Q: The target is the membrane-bound lysozyme inhibitor of c-type lysozyme from Cognatishimia: MRTSSYVTFGLCAALALTAMSGCSRLKKDDGLRFDGERMRISAKRIDKDDRTFFTVTAGPVSRSLEGAKGAAHYGGTEYCIENFGTSTIKWDVDPLSEEAATQVNRDSLILKGQCRP

The starting design is a 94-residue minibinder: SEIRKKMREFHERFLRVLGSRDPEAAIELLEDMHKYMLEVLSPEQKKEFEREAEELAKELIERLKKRERMTKEEIKALSKYKEIVDKHFQEALQ

Predicted complex (target, then binder):
């Protein structure tokens, strides 16, 4: 399994390497906790022609809704900083609002926003 | 440029505050951002920045001194202040 000569990624069979076989973004956030819980966070563009529009997904909500809200806020902000060098966002639904609870689907909080560079 | 490097530093520190909710880190960030903006803005831009941002920063710092963990309202206030900073950074880069 260690024909790692070029597939150093073949090392993904080991337990530590299993963590690398997932999206590296999830692994990178190991130390972050939101309301005391670790959260999966993923952000991506919605529109092929205008990358300022994004969606962020955070969960599991069942561990903490407040944690998922904080995680979504973090994830959208990170997306806009990395892609546009700005932390200014126009959210469709404010992640830190009570209304954010209405945006849960299948144990994930799913929010949309626009980076405002 | 030096301004762009500072923008990146402040962005990174802002993200860490969003994650940690640490009031001491937020105070330090607020003070550093405010000081830097006053150093790099022109006299006219400085007046505009102060008019928009000074009271918000003062009030937020005073609240944060009393906190063990930032509230959602304080995160929103910090975010509002950061938006003002980002706007004036854009002006300084032009």
């Amino acid at each position: 399994m260690r024909t790692s000569s070029y597939v150093t990624f073949g090392l993904c069979a080991a337990l530590a390497l299993t963590a690398m076989s997932g999206c590296s973004r999830l692994k990178k956030d190991d130390g972050l906790r939101f309301d005391g819980e670790r959260m999966r966070i993923s952000a991506k563009r919605i529109d092929k022609d205008d990358r300022t529009f994004f969606t962020v997904t955070a969960g599991p909500v069942s561990r903490s809704l407040e944690g998922a809200k904080g995680a979504a806020h973090y994830g959208g902000t990170e997306y806009c900083i990395e892609n546009f060098g700005t932390s200014t966002i126009k959210w469709d639904v404010d992640p830190l609002s009570e209304e954010a609870a209405t945006q849960v689907n299948r144990d994930s909080l799913i929010l949309k926003g626009q980076c405002r560079p | 440029s030096e301004i762009r490097k500072k923008m990146r530093e402040f962005h990174e520190r802002f993200l860490r505050v969003l994650g940690s909710r640490d009031p001491e880190a937020a105070i330090e960030l607020l003070e550093d951002m405010h000081k830097y903006m006053l150093e790099v803005l022109s006299p006219e831009q400085k007046k505009e920045f102060e008019r928009e941002a000074e009271e918000l920063a003062k009030e937020l710092i005073e609240r944060l001194k009393k906190r063990e963990r930032m509230t959602k309202e304080e995160i929103k206030a910090l975010s509002k202040y950061k938006e003002i900073v980002d706007k004036h950074f854009q002006e300084a880069l032009q």

How does it sit on the target?

A: All structures and outcomes here are computed predictions, with no binding measured. On binder helix 1, His11, Phe14, Leu15 and Leu18 cover the target helix from His73 to Ile81 and the loop from Gly85 to Ser87. On binder helix 4, Lys72, Ile75 and Lys76 gather around target Leu96, while Lys82, Glu83 and Asp86 meet target Ser87 and Thr88. This is the first template, meaning the best design so far, against which swaps are judged.

Q: What's K82R likely to do to binding?

A: Likely nothing, so the template stays. Binder Lys82 hydrogen-bonds to target Ser87, and arginine reaches Thr88 as well. Target Ser87 also gains bonds to binder His11 but loses a bond to binder Asp86, so the changes may offset each other.

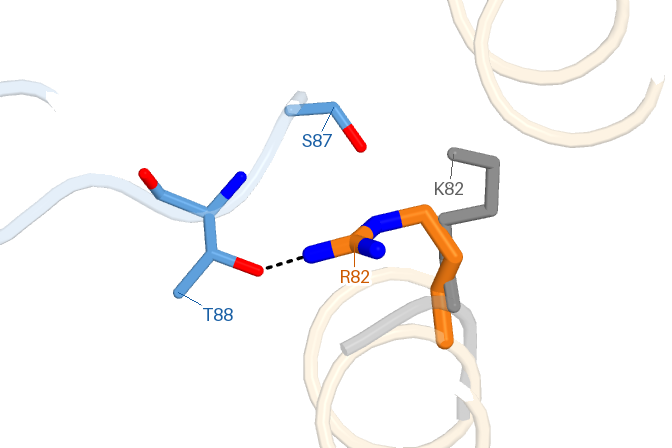
K82R beside target Ser87 and Thr88, with the old side chain gray, the new one orange and the target's residues blue. Dashes in these pictures mark polar contacts in a single prediction; only those that persist from model to model count as bonds in the text.

Q: How would K72A/K82Y change the binder's engagement with the target?

A: It greatly weakens predicted engagement. Alanine gives up the salt bridge from binder Lys72 to target Glu66 and only grazes Leu96. Tyrosine rests against target Ser87 without the lysine's hydrogen bond. Either loss could be responsible.

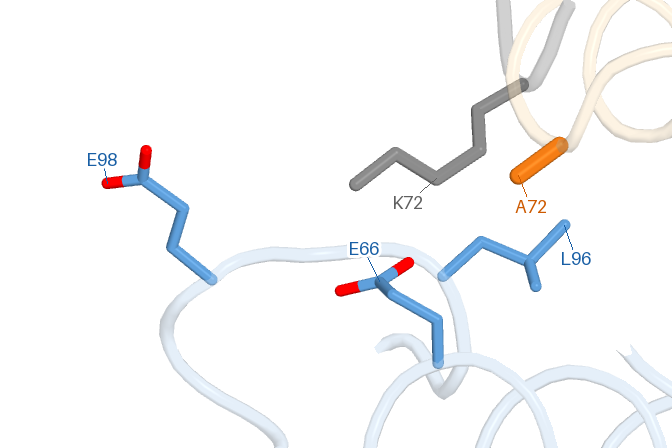
K72A with target Glu66, Leu96 and Glu98.

Q: Assume L15K/I75M were introduced. Is binding predicted to drop?

A: Yes, it's predicted to drop steeply, and no reliable pose emerges. In the template, Leu15 nestles among target Tyr74, Thr77, Glu78 and Ile81, and Ile75 touches target Leu96. Burying a charge at position 15 is a plausible cost, though the methionine may contribute.

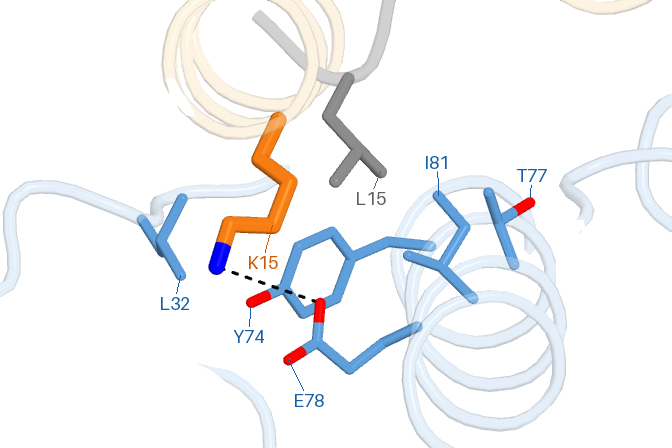
L15K with target Leu32, Tyr74, Thr77, Glu78 and Ile81.

Q: What's H11Y likely to do to binding?

A: Likely diminish it greatly. Binder His11 fits against target Ile81, Gly85 and Thr86 and hydrogen-bonds to the Gly85 backbone. With tyrosine the binder docks differently, placing the new ring by target Phe34 and Asp35. The original niche may be too tight for it.

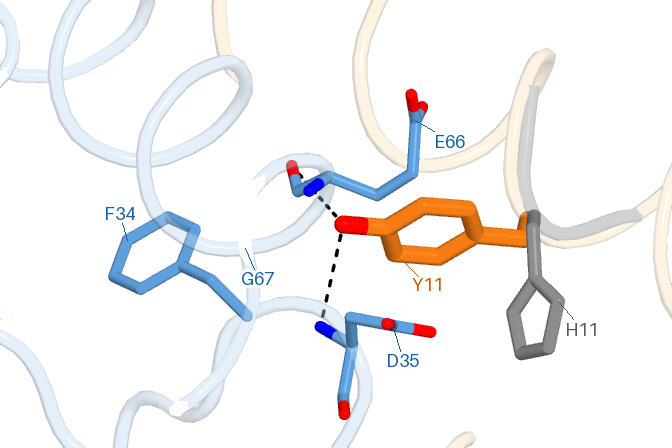
H11Y with target Phe34, Asp35, Glu66 and Gly67, the old binder overlaid on the new pose.

Q: How would L15I/E83N change engagement?

A: It sharply weakens modelled engagement, leaving the binder's placement uncertain. Isoleucine branches nearer the backbone than Leu15 and may fit the target helix poorly, while asparagine shortens the side chain that leans on target Thr88. Their effects can't be separated.

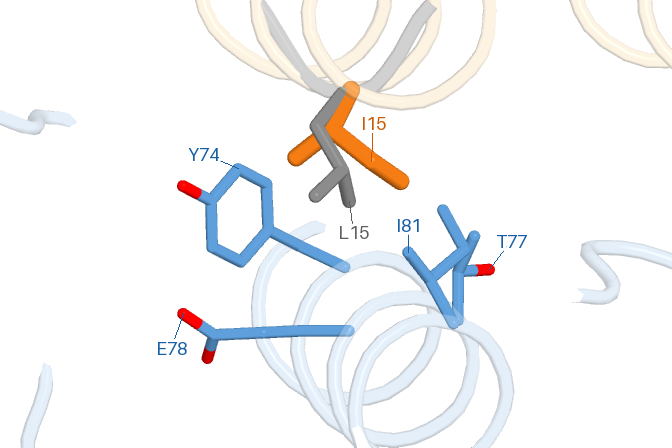
L15I overlaid on the earlier pose, with target Tyr74, Thr77, Glu78 and Ile81.

Q: Suppose L18K were introduced. Is binding predicted to drop?

A: Yes, a large drop is predicted, with no dependable docking. Binder Leu18 lies against target His73 and Thr77. Leucine can shield those surfaces from water, whereas lysine's charged tip probably resists being tucked there.

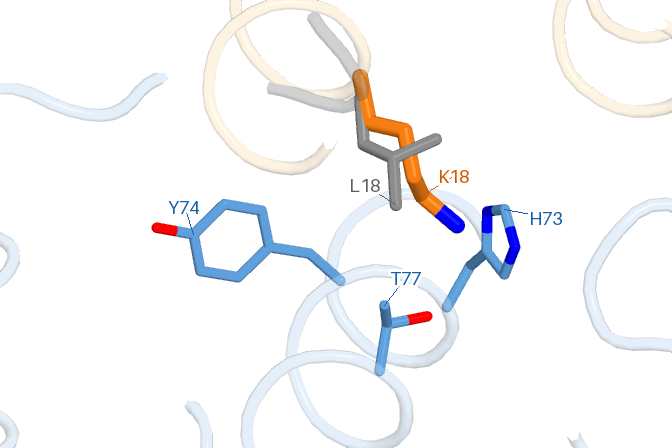
L18K overlaid on the earlier pose, with target His73, Tyr74 and Thr77.

Q: What's L15R likely to do to binding?

A: Likely diminish it severely, and the pose is unresolved. Although target Glu78 offers an opposite charge nearby, the patch it forms with Tyr74, Thr77 and Ile81 seems to need a compact, nonpolar partner like Leu15.

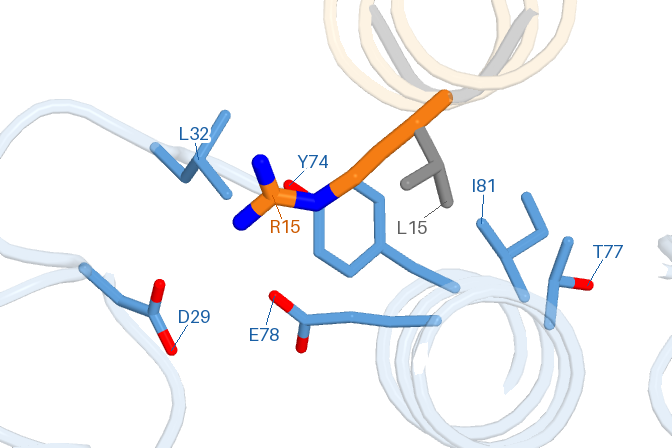
L15R overlaid on the earlier pose, with target Asp29, Leu32, Tyr74, Thr77, Glu78 and Ile81.

Q: How would K76Q change engagement?

A: It leaves predicted engagement about the same, and the swap isn't kept. Glutamine loses the salt bridge from binder Lys76 to target Asp94 but still lies against Leu96. That suggests the bridge adds little, as is common for charge pairs exposed to water.

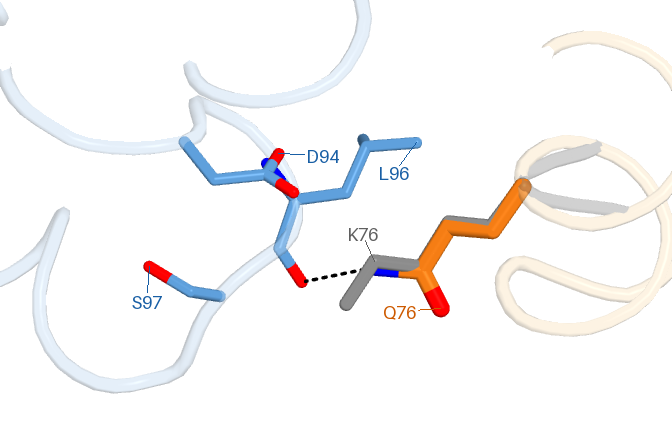
K76Q with target Asp94, Leu96 and Ser97, the old binder overlaid on the new pose.

Q: Assume S79T/Q90K were introduced. Is binding predicted to drop?

A: No, it's predicted to rise, and this design becomes the template. On helix 4, Ser79 only brushes target His73, whereas threonine, with its extra methyl group, settles against it. Binder Gln90 has no lasting contact, but lysine hydrogen-bonds to the backbone of target Pro117. Either swap or both may supply the gain.

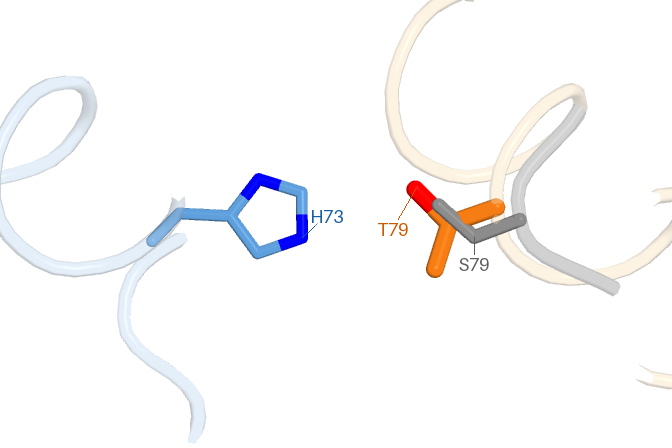
S79T with target His73.

Q: What's F14Q likely to do to binding?

A: Likely diminish it greatly against the new template. The ring of binder Phe14 rests on target Thr77 and Ser87, while glutamine finds no stable partner. The binder shifts, and its His11 and Lys72 lose packing too, so the ring may help seat both helices.

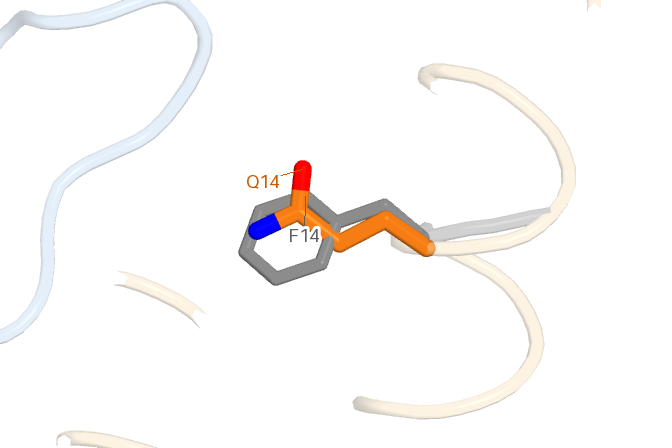
F14Q with the old binder overlaid on the new pose and no target residue near enough to draw.

Q: How would E83I change engagement?

A: Computed engagement becomes much weaker. Binder Glu83 leans on target Thr88, but isoleucine lands on Tyr74, Thr77, Glu78 and Ile81 in a shifted pose, and binder His11 loses its packing with target Gly85 and Thr86. The new hydrophobic group may compete for the patch that binder Leu15 normally covers.

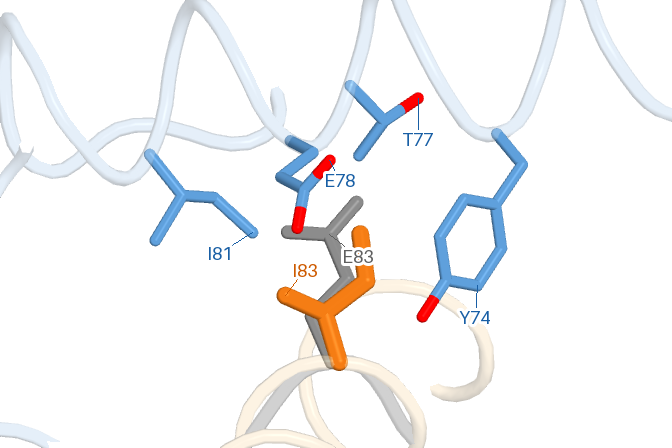
E83I with target Tyr74, Thr77, Glu78 and Ile81, the old binder overlaid on the new pose.

Q: Suppose F14N were introduced. Is binding predicted to drop?

A: Yes, it's predicted to fall a long way, with no trustworthy pose. Asparagine, like glutamine, is smaller and more polar than Phe14 and presumably can't replace its broad face against target Thr77 and Ser87.

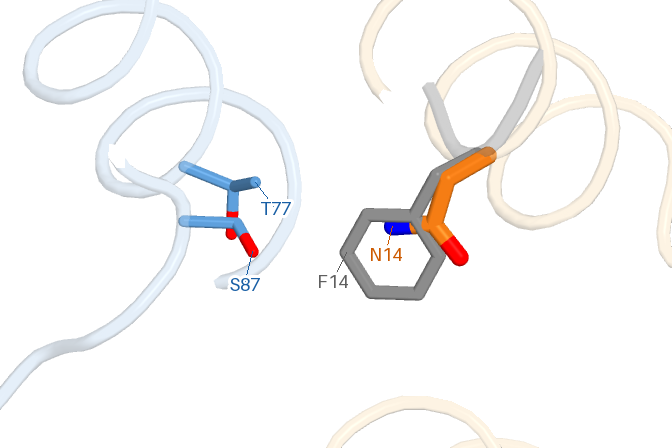
F14N overlaid on the earlier pose, with target Thr77 and Ser87.

Q: What's L15S/I75F likely to do to binding?

A: Likely diminish it sharply, and the binder can't be placed reliably. Serine probably leaves a gap where Leu15 meets target Tyr74, Thr77 and Glu78. Phenylalanine, bulkier than Ile75, could also crowd target Leu96.

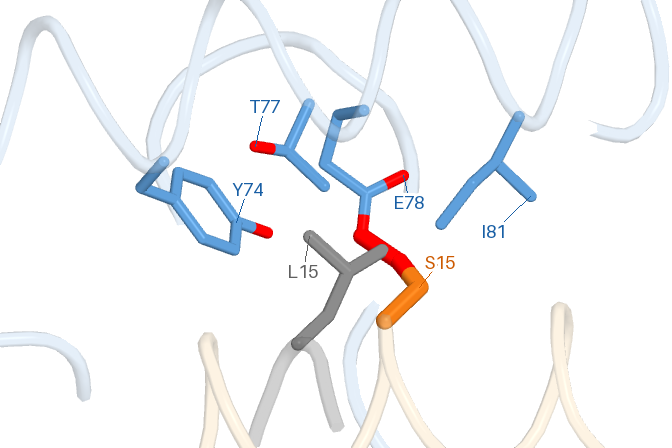
L15S with target Tyr74, Thr77, Glu78 and Ile81.

Q: How would K72R/T79S change engagement?

A: It weakens predicted engagement. Arginine keeps the salt bridges that Lys72 makes to target Glu66 and Glu98 in this template, and adds a hydrogen bond to the Leu96 backbone. Serine gives up Thr79's close fit against target His73. That lost packing looks the likelier cause, though neither swap appears alone.

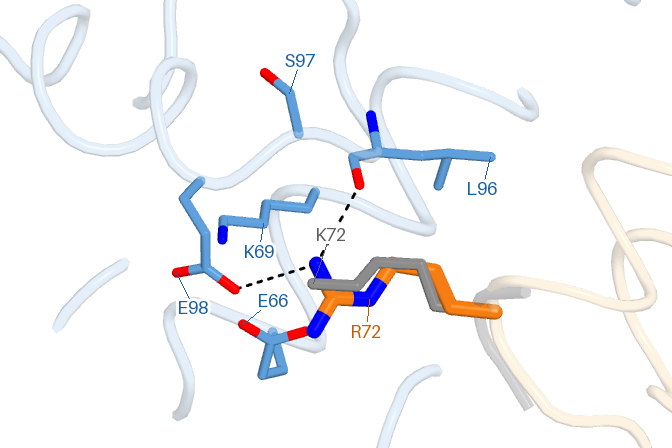
K72R with target Glu66, Lys69, Leu96, Ser97 and Glu98.

Q: Assume L15I/I75S were introduced. Is binding predicted to drop?

A: Yes, a steep drop is predicted, and no clear pose remains. Isoleucine again reshapes the side chain facing target Tyr74, Thr77 and Glu78, while serine removes the nonpolar bulk that Ile75 sets against target Leu96. Both designs containing L15I fare badly, but each carries another swap.

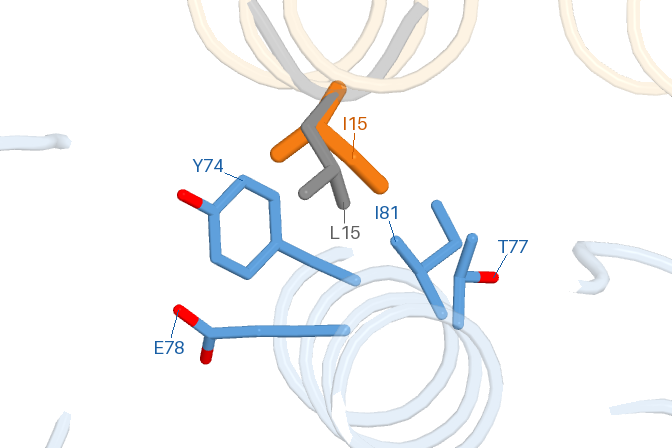
L15I overlaid on the earlier pose, with target Tyr74, Thr77, Glu78 and Ile81.

Q: What's H11F likely to do to binding?

A: Likely diminish it greatly, with the docking left in doubt. Phenylalanine can't make the hydrogen bond from binder His11 to the backbone of target Gly85. Since tyrosine also does poorly, histidine's smaller ring and its nitrogens may both matter.

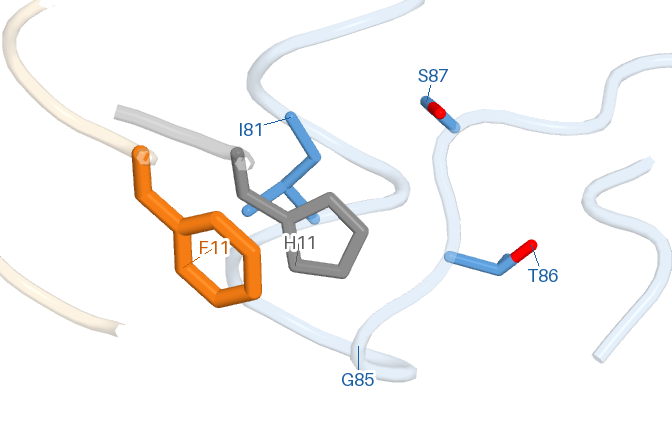
H11F with target Ile81, Gly85, Thr86 and Ser87.

Q: How would K82D change engagement?

A: It strengthens predicted engagement, and the swap is kept. Aspartate hydrogen-bonds to target Ser87 just as Lys82 does, but the surrounding bonds rearrange. Binder His11 switches from target Gly85 to Ser87, binder Asp86 trades a bond with target Ser87 for Thr86, and binder Lys90 reaches the backbone of target Arg116. The shorter, acidic side chain may let this network settle better. The His11 bond to Ser87 is unlikely to be the whole reason, since K82R gains it without benefit.

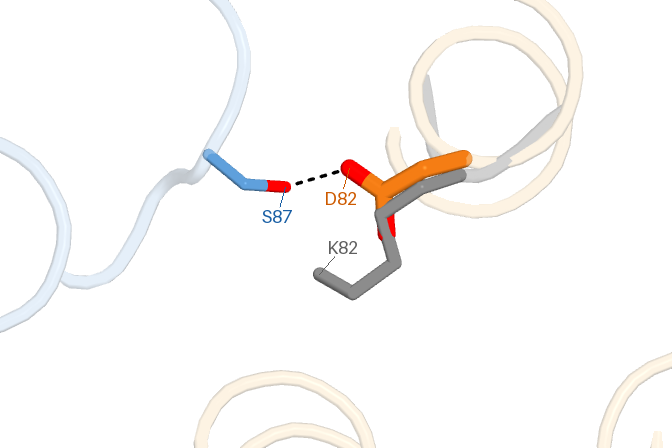
K82D with target Ser87.

Q: Which design is best overall?

A: The one carrying S79T/K82D/Q90K. It is predicted to bind far better than the start, and its interface is modelled with confidence. Its sequence is: SEIRKKMREFHERFLRVLGSRDPEAAIELLEDMHKYMLEVLSPEQKKEFEREAEELAKELIERLKKRERMTKEEIKALTKYDEIVDKHFKEALQ

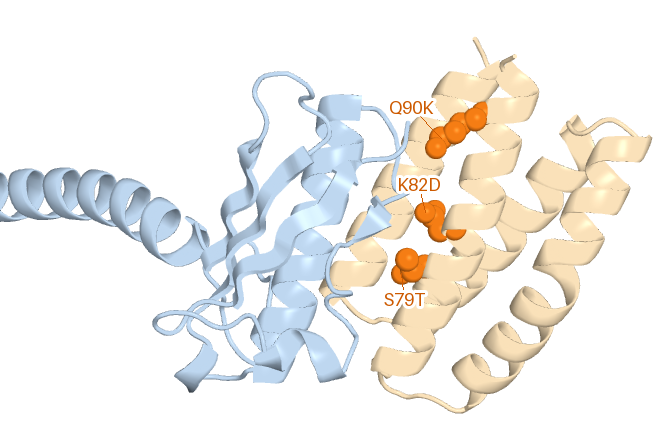
The whole final complex, with the target pale blue, the binder pale orange and the side chains of S79T/K82D/Q90K as orange spheres.

Q: What does this target want from a binder?

A: On helix 1, the predictions favor Phe14, Leu15 and Leu18 as a nonpolar face around target Tyr74 and Thr77, with His11 supplying a small, hydrogen-bonding ring beside target Ile81, Thr86 and Ser87.

On helix 4, they favor Asp82 at target Ser87, alongside binder Asp86 bonding to the same loop. As a pair, they also favor Thr79 against target His73 and Lys90 by target Arg116 and Pro117. Binder Lys72 seems worth keeping near target Glu66 and Leu96, while position 76 tolerates glutamine.

The predictions argue against larger rings at binder position 11, polar amides at 14, positive charges at 15 or 18, and a hydrophobic residue such as isoleucine at 83, which may draw the binder out of place.